# Side-chain swaps in a minibinder against ribosomal protein uL18

The target is large ribosomal subunit protein uL18 from Lactobacillus acidophilus.

Target sequence: MISKPDKNKLRLKRHRRIRGKISGTAERPRLSIFRSNKNIYAQLIDDVAGVTLASASTLDENVSDATKLEQAAAVGKAIAEAAKAKNISTVVFDRSGYLYHGRIQALADAARENGLDF

Starting binder sequence: SPEEERNELLFYRAFKAVLTYLMNGKRDDAIAAASRYLRIAEAKGLTGTDHYAFMRQDLEWIQAQ

Computed backbone of the complex, before any changes:
Amino acid sequence: MISKPDKNKLRLKRHRRIRGKISGTAERPRLSIFRSNKNIYAQLIDDVAGVTLASASTLDENVSDATKLEQAAAVGKAIAEAAKAKNISTVVFDRSGYLYHGRIQALADAARENGLDF
Amino acid sequence: SPEEERNELLFYRAFKAVLTYLMNGKRDDAIAAASRYLRIAEAKGLTGTDHYAFMRQDLEWIQAQ
Repeated sequence: MISKPDKNKLRLKRHRRIRGKISGTAERPRLSIFRSNKNIYAQLIDDVAGVTLASASTLDENVSDATKLEQAAAVGKAIAEAAKAKNISTVVFDRSGYLYHGRIQALADAARENGLDF
Repeated sequence: SPEEERNELLFYRAFKAVLTYLMNGKRDDAIAAASRYLRIAEAKGLTGTDHYAFMRQDLEWIQAQ
């Protein structure tokens, strides 16, 4: 006898694959990055509780006159400062498939320079 | 382009709404905000954008919690 898989369980399995294997906690949240052509967005995510602990973006920082690398660095500094305000010093870096150079690197370097360990 | 900038602001406002609701434990409101963005983006033909993929992924993450 062959039974059909539960559609709900198959959907949930696909969700886990899409999200990947990186998971943040309240003590070591996931630093998630989204990069568009003109902007970069960062979040600190607690995947266990299902909440966002902090965020920063180029649109939040009013840095439109800076170069894109300088804008990314400003977001990195901002997310590190937001983490510090919540007594968070360690994160899991989730570069979301981006290569570690350019704006991604500038953000990460600035975050490290401003106290985040990862 | 001006249209690209409008679409970025649409995403940004949805992004901020979703994160604000999640920070305040308002899971159903976060789902509604993400879903609203996705419907508008679909109507505007933006399903091929990284913004759409990100918000779809974010909604799926919220719903799995």

All structures and outcomes here are computed predictions, assessed at the binding interface, rather than measurements.

## Candidate 1: arginine in place of Gln57

With arginine in place of Gln57, in the binder's third helix, predicted affinity is slightly higher than for the starting design. The glutamine only grazes the target's Ile18 and Arg19, and the arginine finds no lasting partner, so the contacts do not explain the gain. This candidate becomes the baseline.

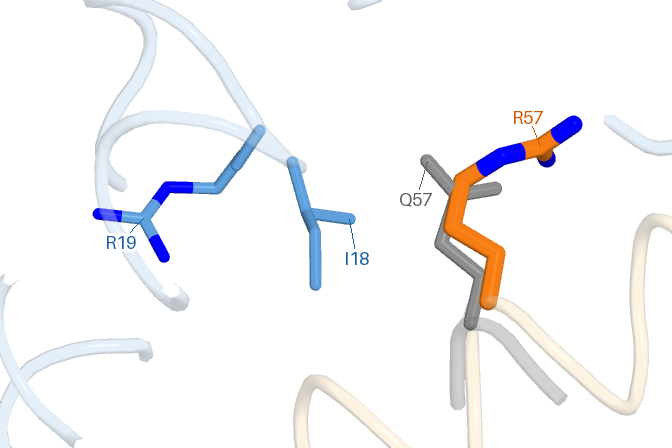
Arginine (orange) in place of the binder's Gln57 (gray), with the target's Ile18 and Arg19 in blue. These views use one predicted model apiece and draw its polar contacts as dashes; the text goes by what most predictions agree on, which may be fewer bonds.

## Candidate 2: tyrosine in place of Ala64

Tyrosine in place of Ala64, near the end of helix 3, comes out behind in the prediction. The alanine brushes the target's Arg11 and His15, whereas the tyrosine holds no stable contact. The binder's Trp61 loses its hold on the target's Ile45, Asp47 and Gly50, while new contacts form with the target's Asn8 and Leu12. The bulky ring may shift how the binder sits. Ala64 stays.

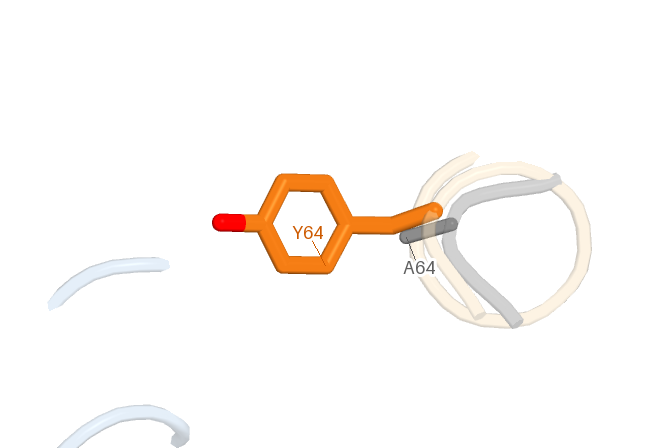
Tyrosine in place of Ala64, with the old binder overlaid on the new pose and no target residue near enough to draw.

## Candidate 3: tyrosine in place of Phe15, phenylalanine in place of Leu22, valine in place of Trp61

With tyrosine at 15, phenylalanine at 22 and valine at 61, computed binding goes down sharply. In the baseline's first helix, Phe15 rests against the target's Tyr41 and Gln43, and Leu22 skims target residues 50 to 52. Valine could match neither the reach nor the side-chain hydrogen bond of Trp61. However, the candidate cannot be placed reliably, and no single swap can be blamed. None is kept.

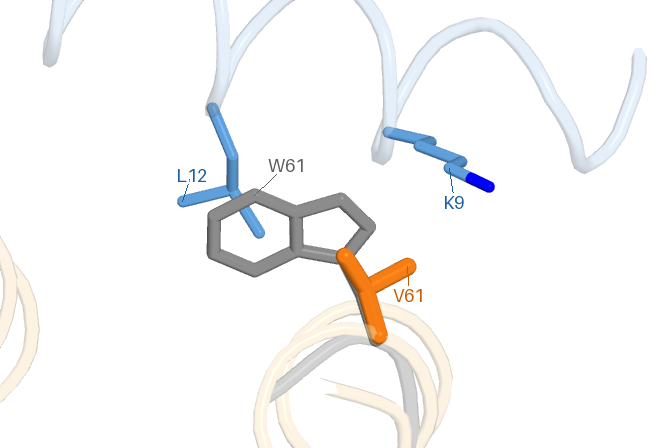
Valine in place of Trp61, with the target's Lys9 and Leu12 and the old binder overlaid on the new pose.

## Candidate 4: arginine in place of Trp61

Arginine in place of Trp61 is inferior by the score. The tryptophan lies against the target's Ile45 and Gly50 and hydrogen-bonds to its Asp47. Arginine could in principle pair with that aspartate, but the resulting pose is uncertain, suggesting that the broad ring matters too. Trp61 remains.

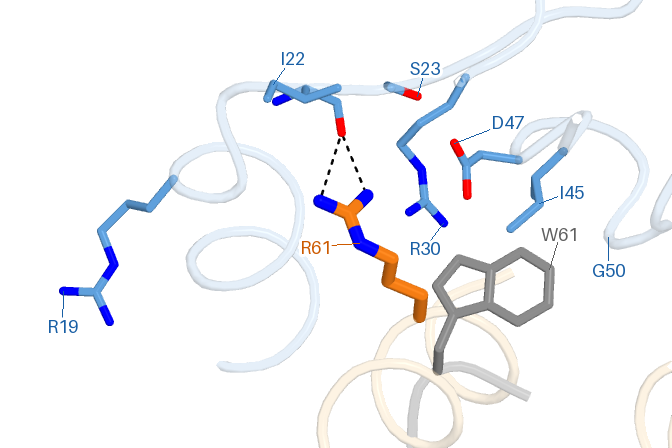
Arginine in place of Trp61, among target residues including Ile45, Asp47 and Gly50.

## Candidate 5: tryptophan in place of Phe15, alanine in place of Thr47, arginine in place of Asp58

With tryptophan at 15, alanine at 47 and arginine at 58, the modelled interface improves greatly. Trp15 keeps the phenylalanine's contacts with the target's Tyr41 and Gln43, and its larger ring also reaches Ser55 and Ser57 on another target strand. Binder position 47, in a loop, has no regular partner before or after.

In helix 3, Asp58 makes no lasting contact, but the longer Arg58 hydrogen-bonds to the target's Gln43 and Thr52 and leans on its Ile45, despite the positive charge of the target's Arg30 nearby. Positions 15 and 58 both plausibly contribute, though this candidate cannot separate them. All three swaps enter the baseline.

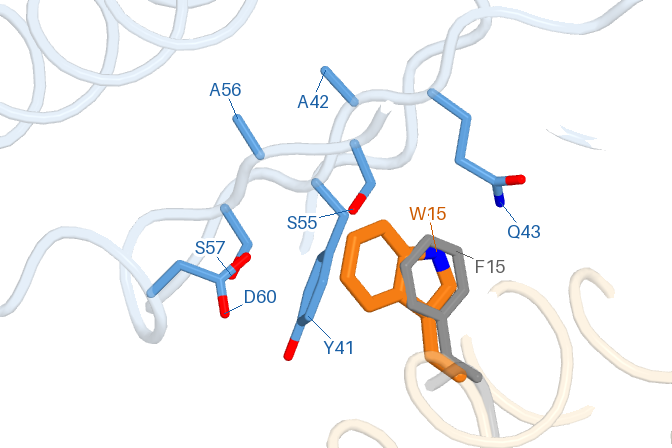
Tryptophan in place of Phe15, with target residues including Tyr41, Gln43, Ser55 and Ser57.

## Candidate 6: methionine in place of Phe11

Predicted affinity is far lower with methionine in place of Phe11. This helix 1 ring sits against the target's Phe34 and Tyr41, and without it the prediction yields no dependable pose. A flexible chain probably fits these aromatic neighbours less well than a flat ring. Phe11 is retained.

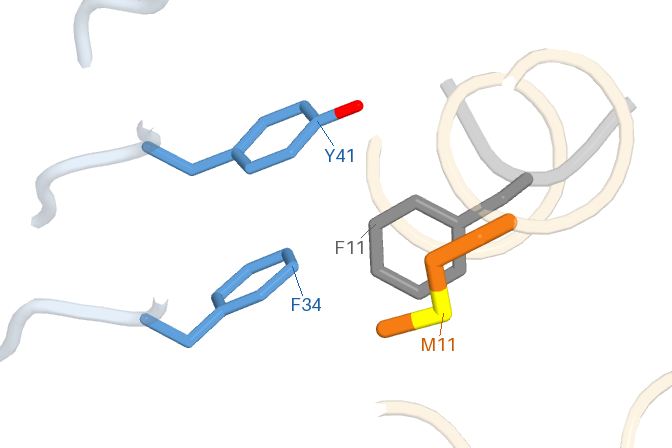
Methionine in place of Phe11, with the target's Phe34 and Tyr41.

## Candidate 7: histidine in place of Tyr12

Histidine in place of Tyr12, in helix 1, comes out far behind in the prediction. Both rings touch the target's Tyr41 and Leu59 and hydrogen-bond to its Asp60, and histidine even adds a bond to the target's Ser57. Elsewhere, binder Leu19 loses target Gln43, while binder Gln65 gains a backbone hydrogen bond with target His15. These changes do not readily explain so large a loss. The baseline keeps Tyr12.

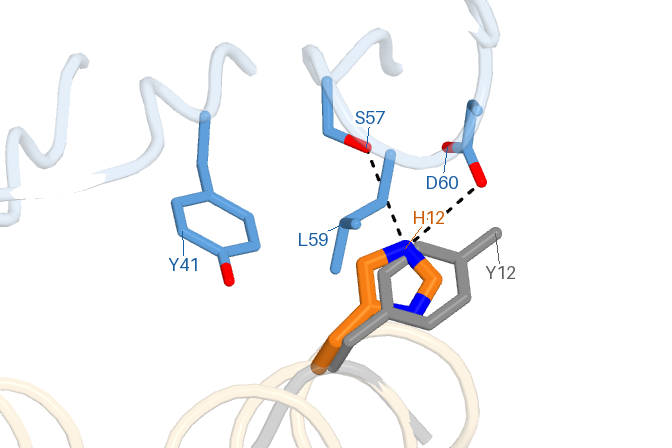
Histidine in place of Tyr12, with the target's Tyr41, Ser57, Leu59 and Asp60.

## Candidate 8: threonine in place of Lys16

Computed binding goes down steeply with threonine in place of Lys16. The lysine reaches from helix 1 to form a salt bridge with the target's Asp60. Threonine is short and neutral, so losing that charge pair is a likely cause, although the new pose is too uncertain to interpret. The swap is dropped.

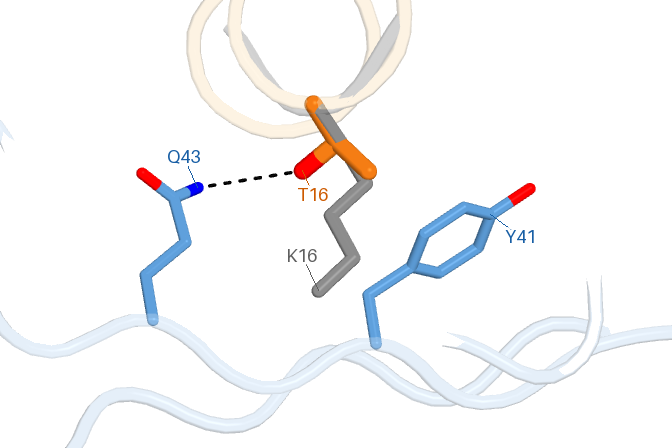
Threonine in place of Lys16, with the target's Tyr41 and Gln43 and the old binder overlaid on the new pose.

## Candidate 9: arginine in place of Ala32

Arginine in place of Ala32 is superior by the score. The position lies in helix 2, where neither side chain consistently meets the target, so the contacts offer no explanation. Arg32 joins the baseline.

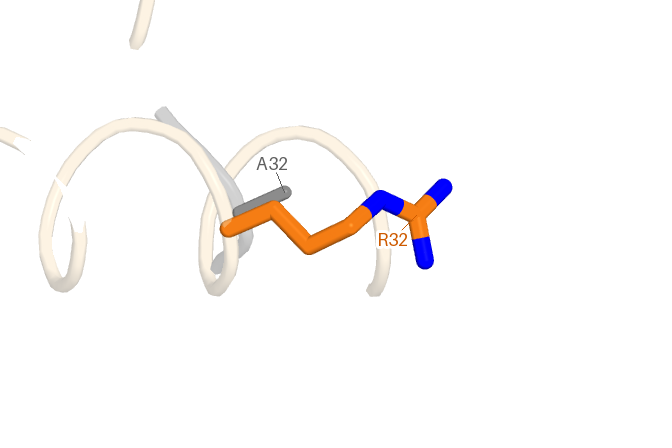
Arginine in place of Ala32, with no target residue near enough to draw.

## Candidate 10: glutamate in place of Arg58

With glutamate in place of Arg58, the modelled interface deteriorates. The hydrogen bonds to the target's Gln43 and Thr52 disappear, as does the contact with its Ile45, and glutamate merely skims the target's Arg19 and Gln43. Binder Leu19 also loses target Gln43, though binder Asp50 picks up target Asn8. An acid might seem suited to the neighbourhood of the target's Arg30, but arginine's reach and hydrogen-bond donors appear to matter more. Arg58 stays.

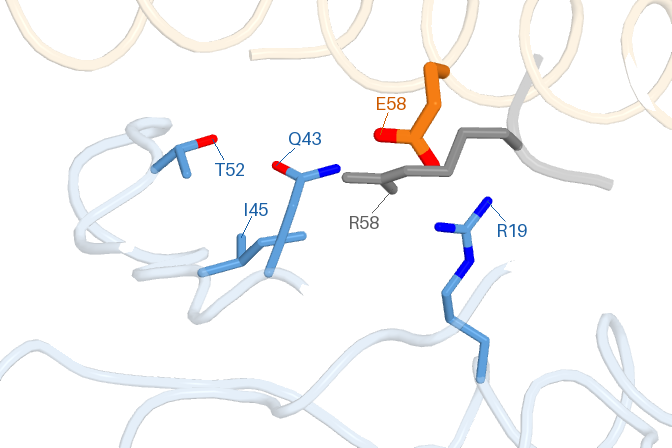
Glutamate in place of Arg58, with the target's Arg19, Gln43, Ile45 and Thr52.

## Candidate 11: phenylalanine in place of Trp15, alanine in place of Arg32, aspartate in place of Arg58

Restoring Phe15, Ala32 and Asp58 makes predicted affinity much lower. The smaller ring no longer reaches the target's Ser55 and Ser57, Asp58 only brushes the target's Gln43, and position 32 remains unpartnered. Binder Lys16 gains a hydrogen bond to target Ser55, but the binder's Arg56 and Arg57 approach like charges on the target's Lys13 and Arg17. The loss fits the earlier candidates without being traceable to one swap. The baseline is unchanged.

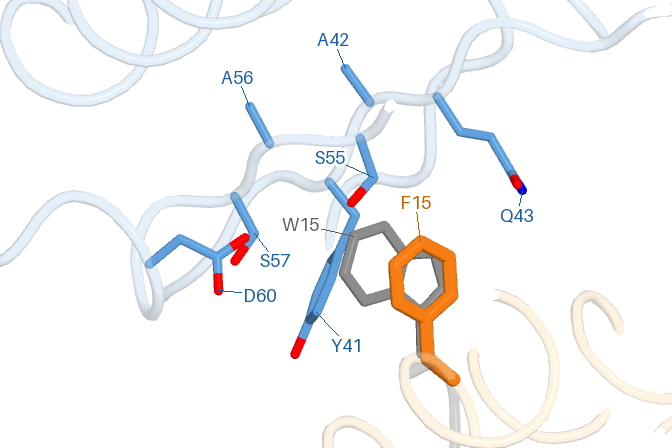
Phenylalanine in place of Trp15, with target residues including Tyr41, Gln43, Ser55 and Ser57.

## Candidate 12: methionine in place of Phe54

Methionine in place of Phe54 is far inferior by the score. The helix 3 phenylalanine meets the target's Phe34, whereas the methionine variant has no trustworthy placement. As at binder position 11, being hydrophobic seems insufficient, and ring-to-ring contact may be what counts. Phe54 is kept.

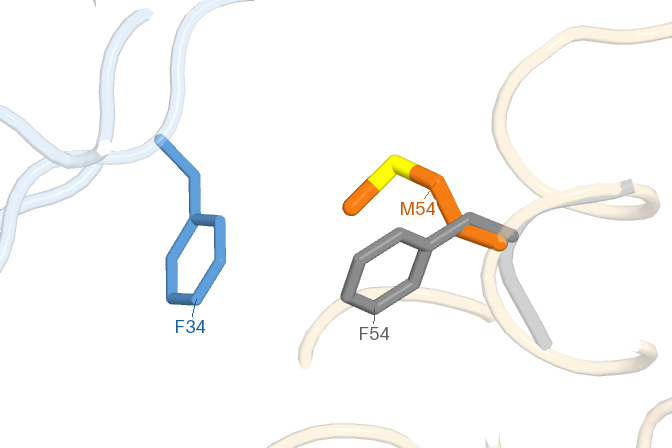
Methionine in place of Phe54, with the target's Phe34 and the old binder overlaid on the new pose.

## Candidate 13: tryptophan in place of Glu4, methionine in place of Phe54, tyrosine in place of Gln65

With tryptophan at 4, methionine at 54 and tyrosine at 65, computed binding goes down heavily. In the baseline, Glu4 in helix 1 grazes the target's Asn37, and the terminal Gln65 rests on the target's Gly50. The new contacts cannot be read with confidence. Met54 alone already causes a large loss, so little can be inferred about the other swaps. All are discarded.

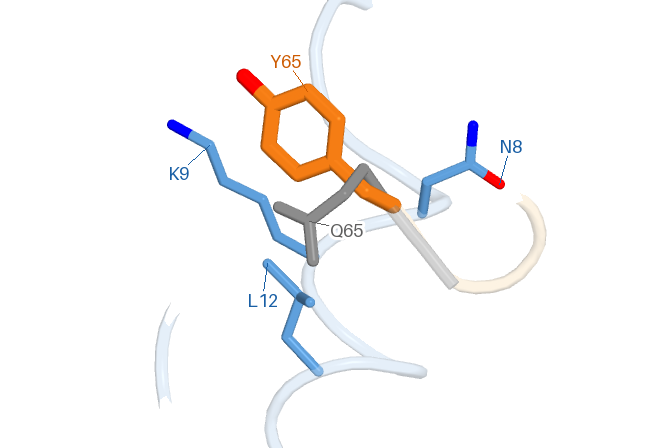
Tyrosine in place of Gln65, with the target's Asn8, Lys9 and Leu12 and the old binder overlaid on the new pose.

## Candidate 14: aspartate in place of Glu8, histidine in place of Tyr12, glutamine in place of Met23

Aspartate at 8, histidine at 12 and glutamine at 23, all in helix 1, together come out far behind in the prediction. Glu8 hydrogen-bonds to the target's Ser36, Asn39 and Tyr41, which a shorter acid may struggle to reach. Met23 covers the target's Thr52 and Ala54, perhaps a poorer setting for polar glutamine. Yet the pose is unresolved, and His12 alone could account for the drop. The baseline stands.

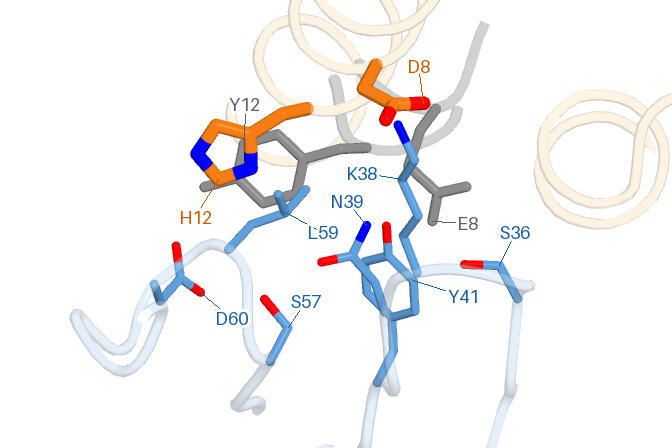
Histidine in place of Tyr12 and aspartate in place of Glu8, with target residues including Ser36, Asn39, Tyr41 and Asp60.

## Candidate 15: methionine in place of Trp15, tryptophan in place of Phe54, tyrosine in place of Glu60

With methionine at 15, tryptophan at 54 and tyrosine at 60, the modelled interface deteriorates severely, and no reliable arrangement emerges. The binder's Glu60, in helix 3, has no persistent partner in the baseline. Removing Trp15's ring from the target's strands or crowding the target's Phe34 are therefore plausible causes, though neither is isolated. No swap carries forward.

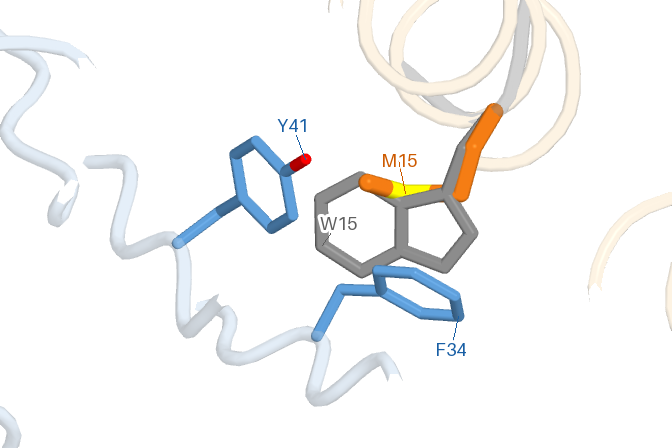
Methionine in place of Trp15, with the target's Phe34 and Tyr41 and the old binder overlaid on the new pose.

## Candidate 16: isoleucine in place of Phe54

Predicted affinity is far lower with isoleucine in place of Phe54, and the binder's placement becomes doubtful. Like methionine, branched isoleucine has no aromatic face to offer the target's Phe34, supporting the inference that a ring suits this spot. Phe54 stays.

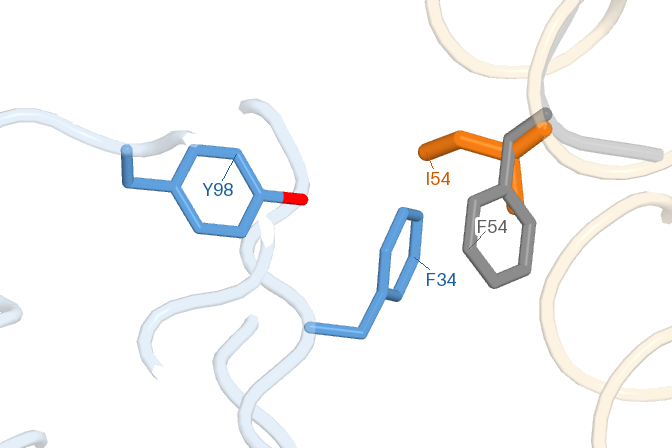
Isoleucine in place of Phe54, with the target's Phe34 and Tyr98 and the old binder overlaid on the new pose.

## The final design and what the predictions favor

Candidate 9 is the best overall, far ahead of the start in the prediction. It carries Trp15, Arg32, Ala47, Arg57 and Arg58.

Final binder sequence: SPEEERNELLFYRAWKAVLTYLMNGKRDDAIRAASRYLRIAEAKGLAGTDHYAFMRRRLEWIQAQ

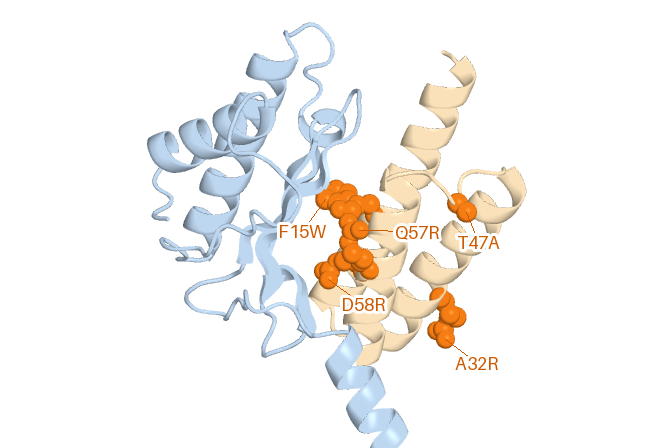
The final complex, with the target pale blue, the binder pale orange and side chains that differ from the start as orange spheres.

The predictions favor a binder that lays helices 1 and 3 across the target's strands. On helix 1, they favor phenylalanine at 11 against the target's Phe34 and Tyr41, and tyrosine at 12 and lysine at 16 engaging its Asp60. Tryptophan at 15 and hydrogen-bonding glutamate at 8 also appear useful, although neither is tested alone. The binder's Leu19 and Met23 add nonpolar contact around the target's Thr52.

On helix 3, they favor phenylalanine at 54 beside the target's Phe34, arginine at 58 reaching its Gln43 and Thr52, and tryptophan at 61 over its Ile45, Asp47 and Gly50. Arginine helps at binder position 32, and slightly at 57, without evident contacts.

The predictions argue against trading the binder's rings at 11 and 54 for nonaromatic chains, and against histidine at 12, threonine at 16, an acid at 58, arginine at 61 or tyrosine at 64.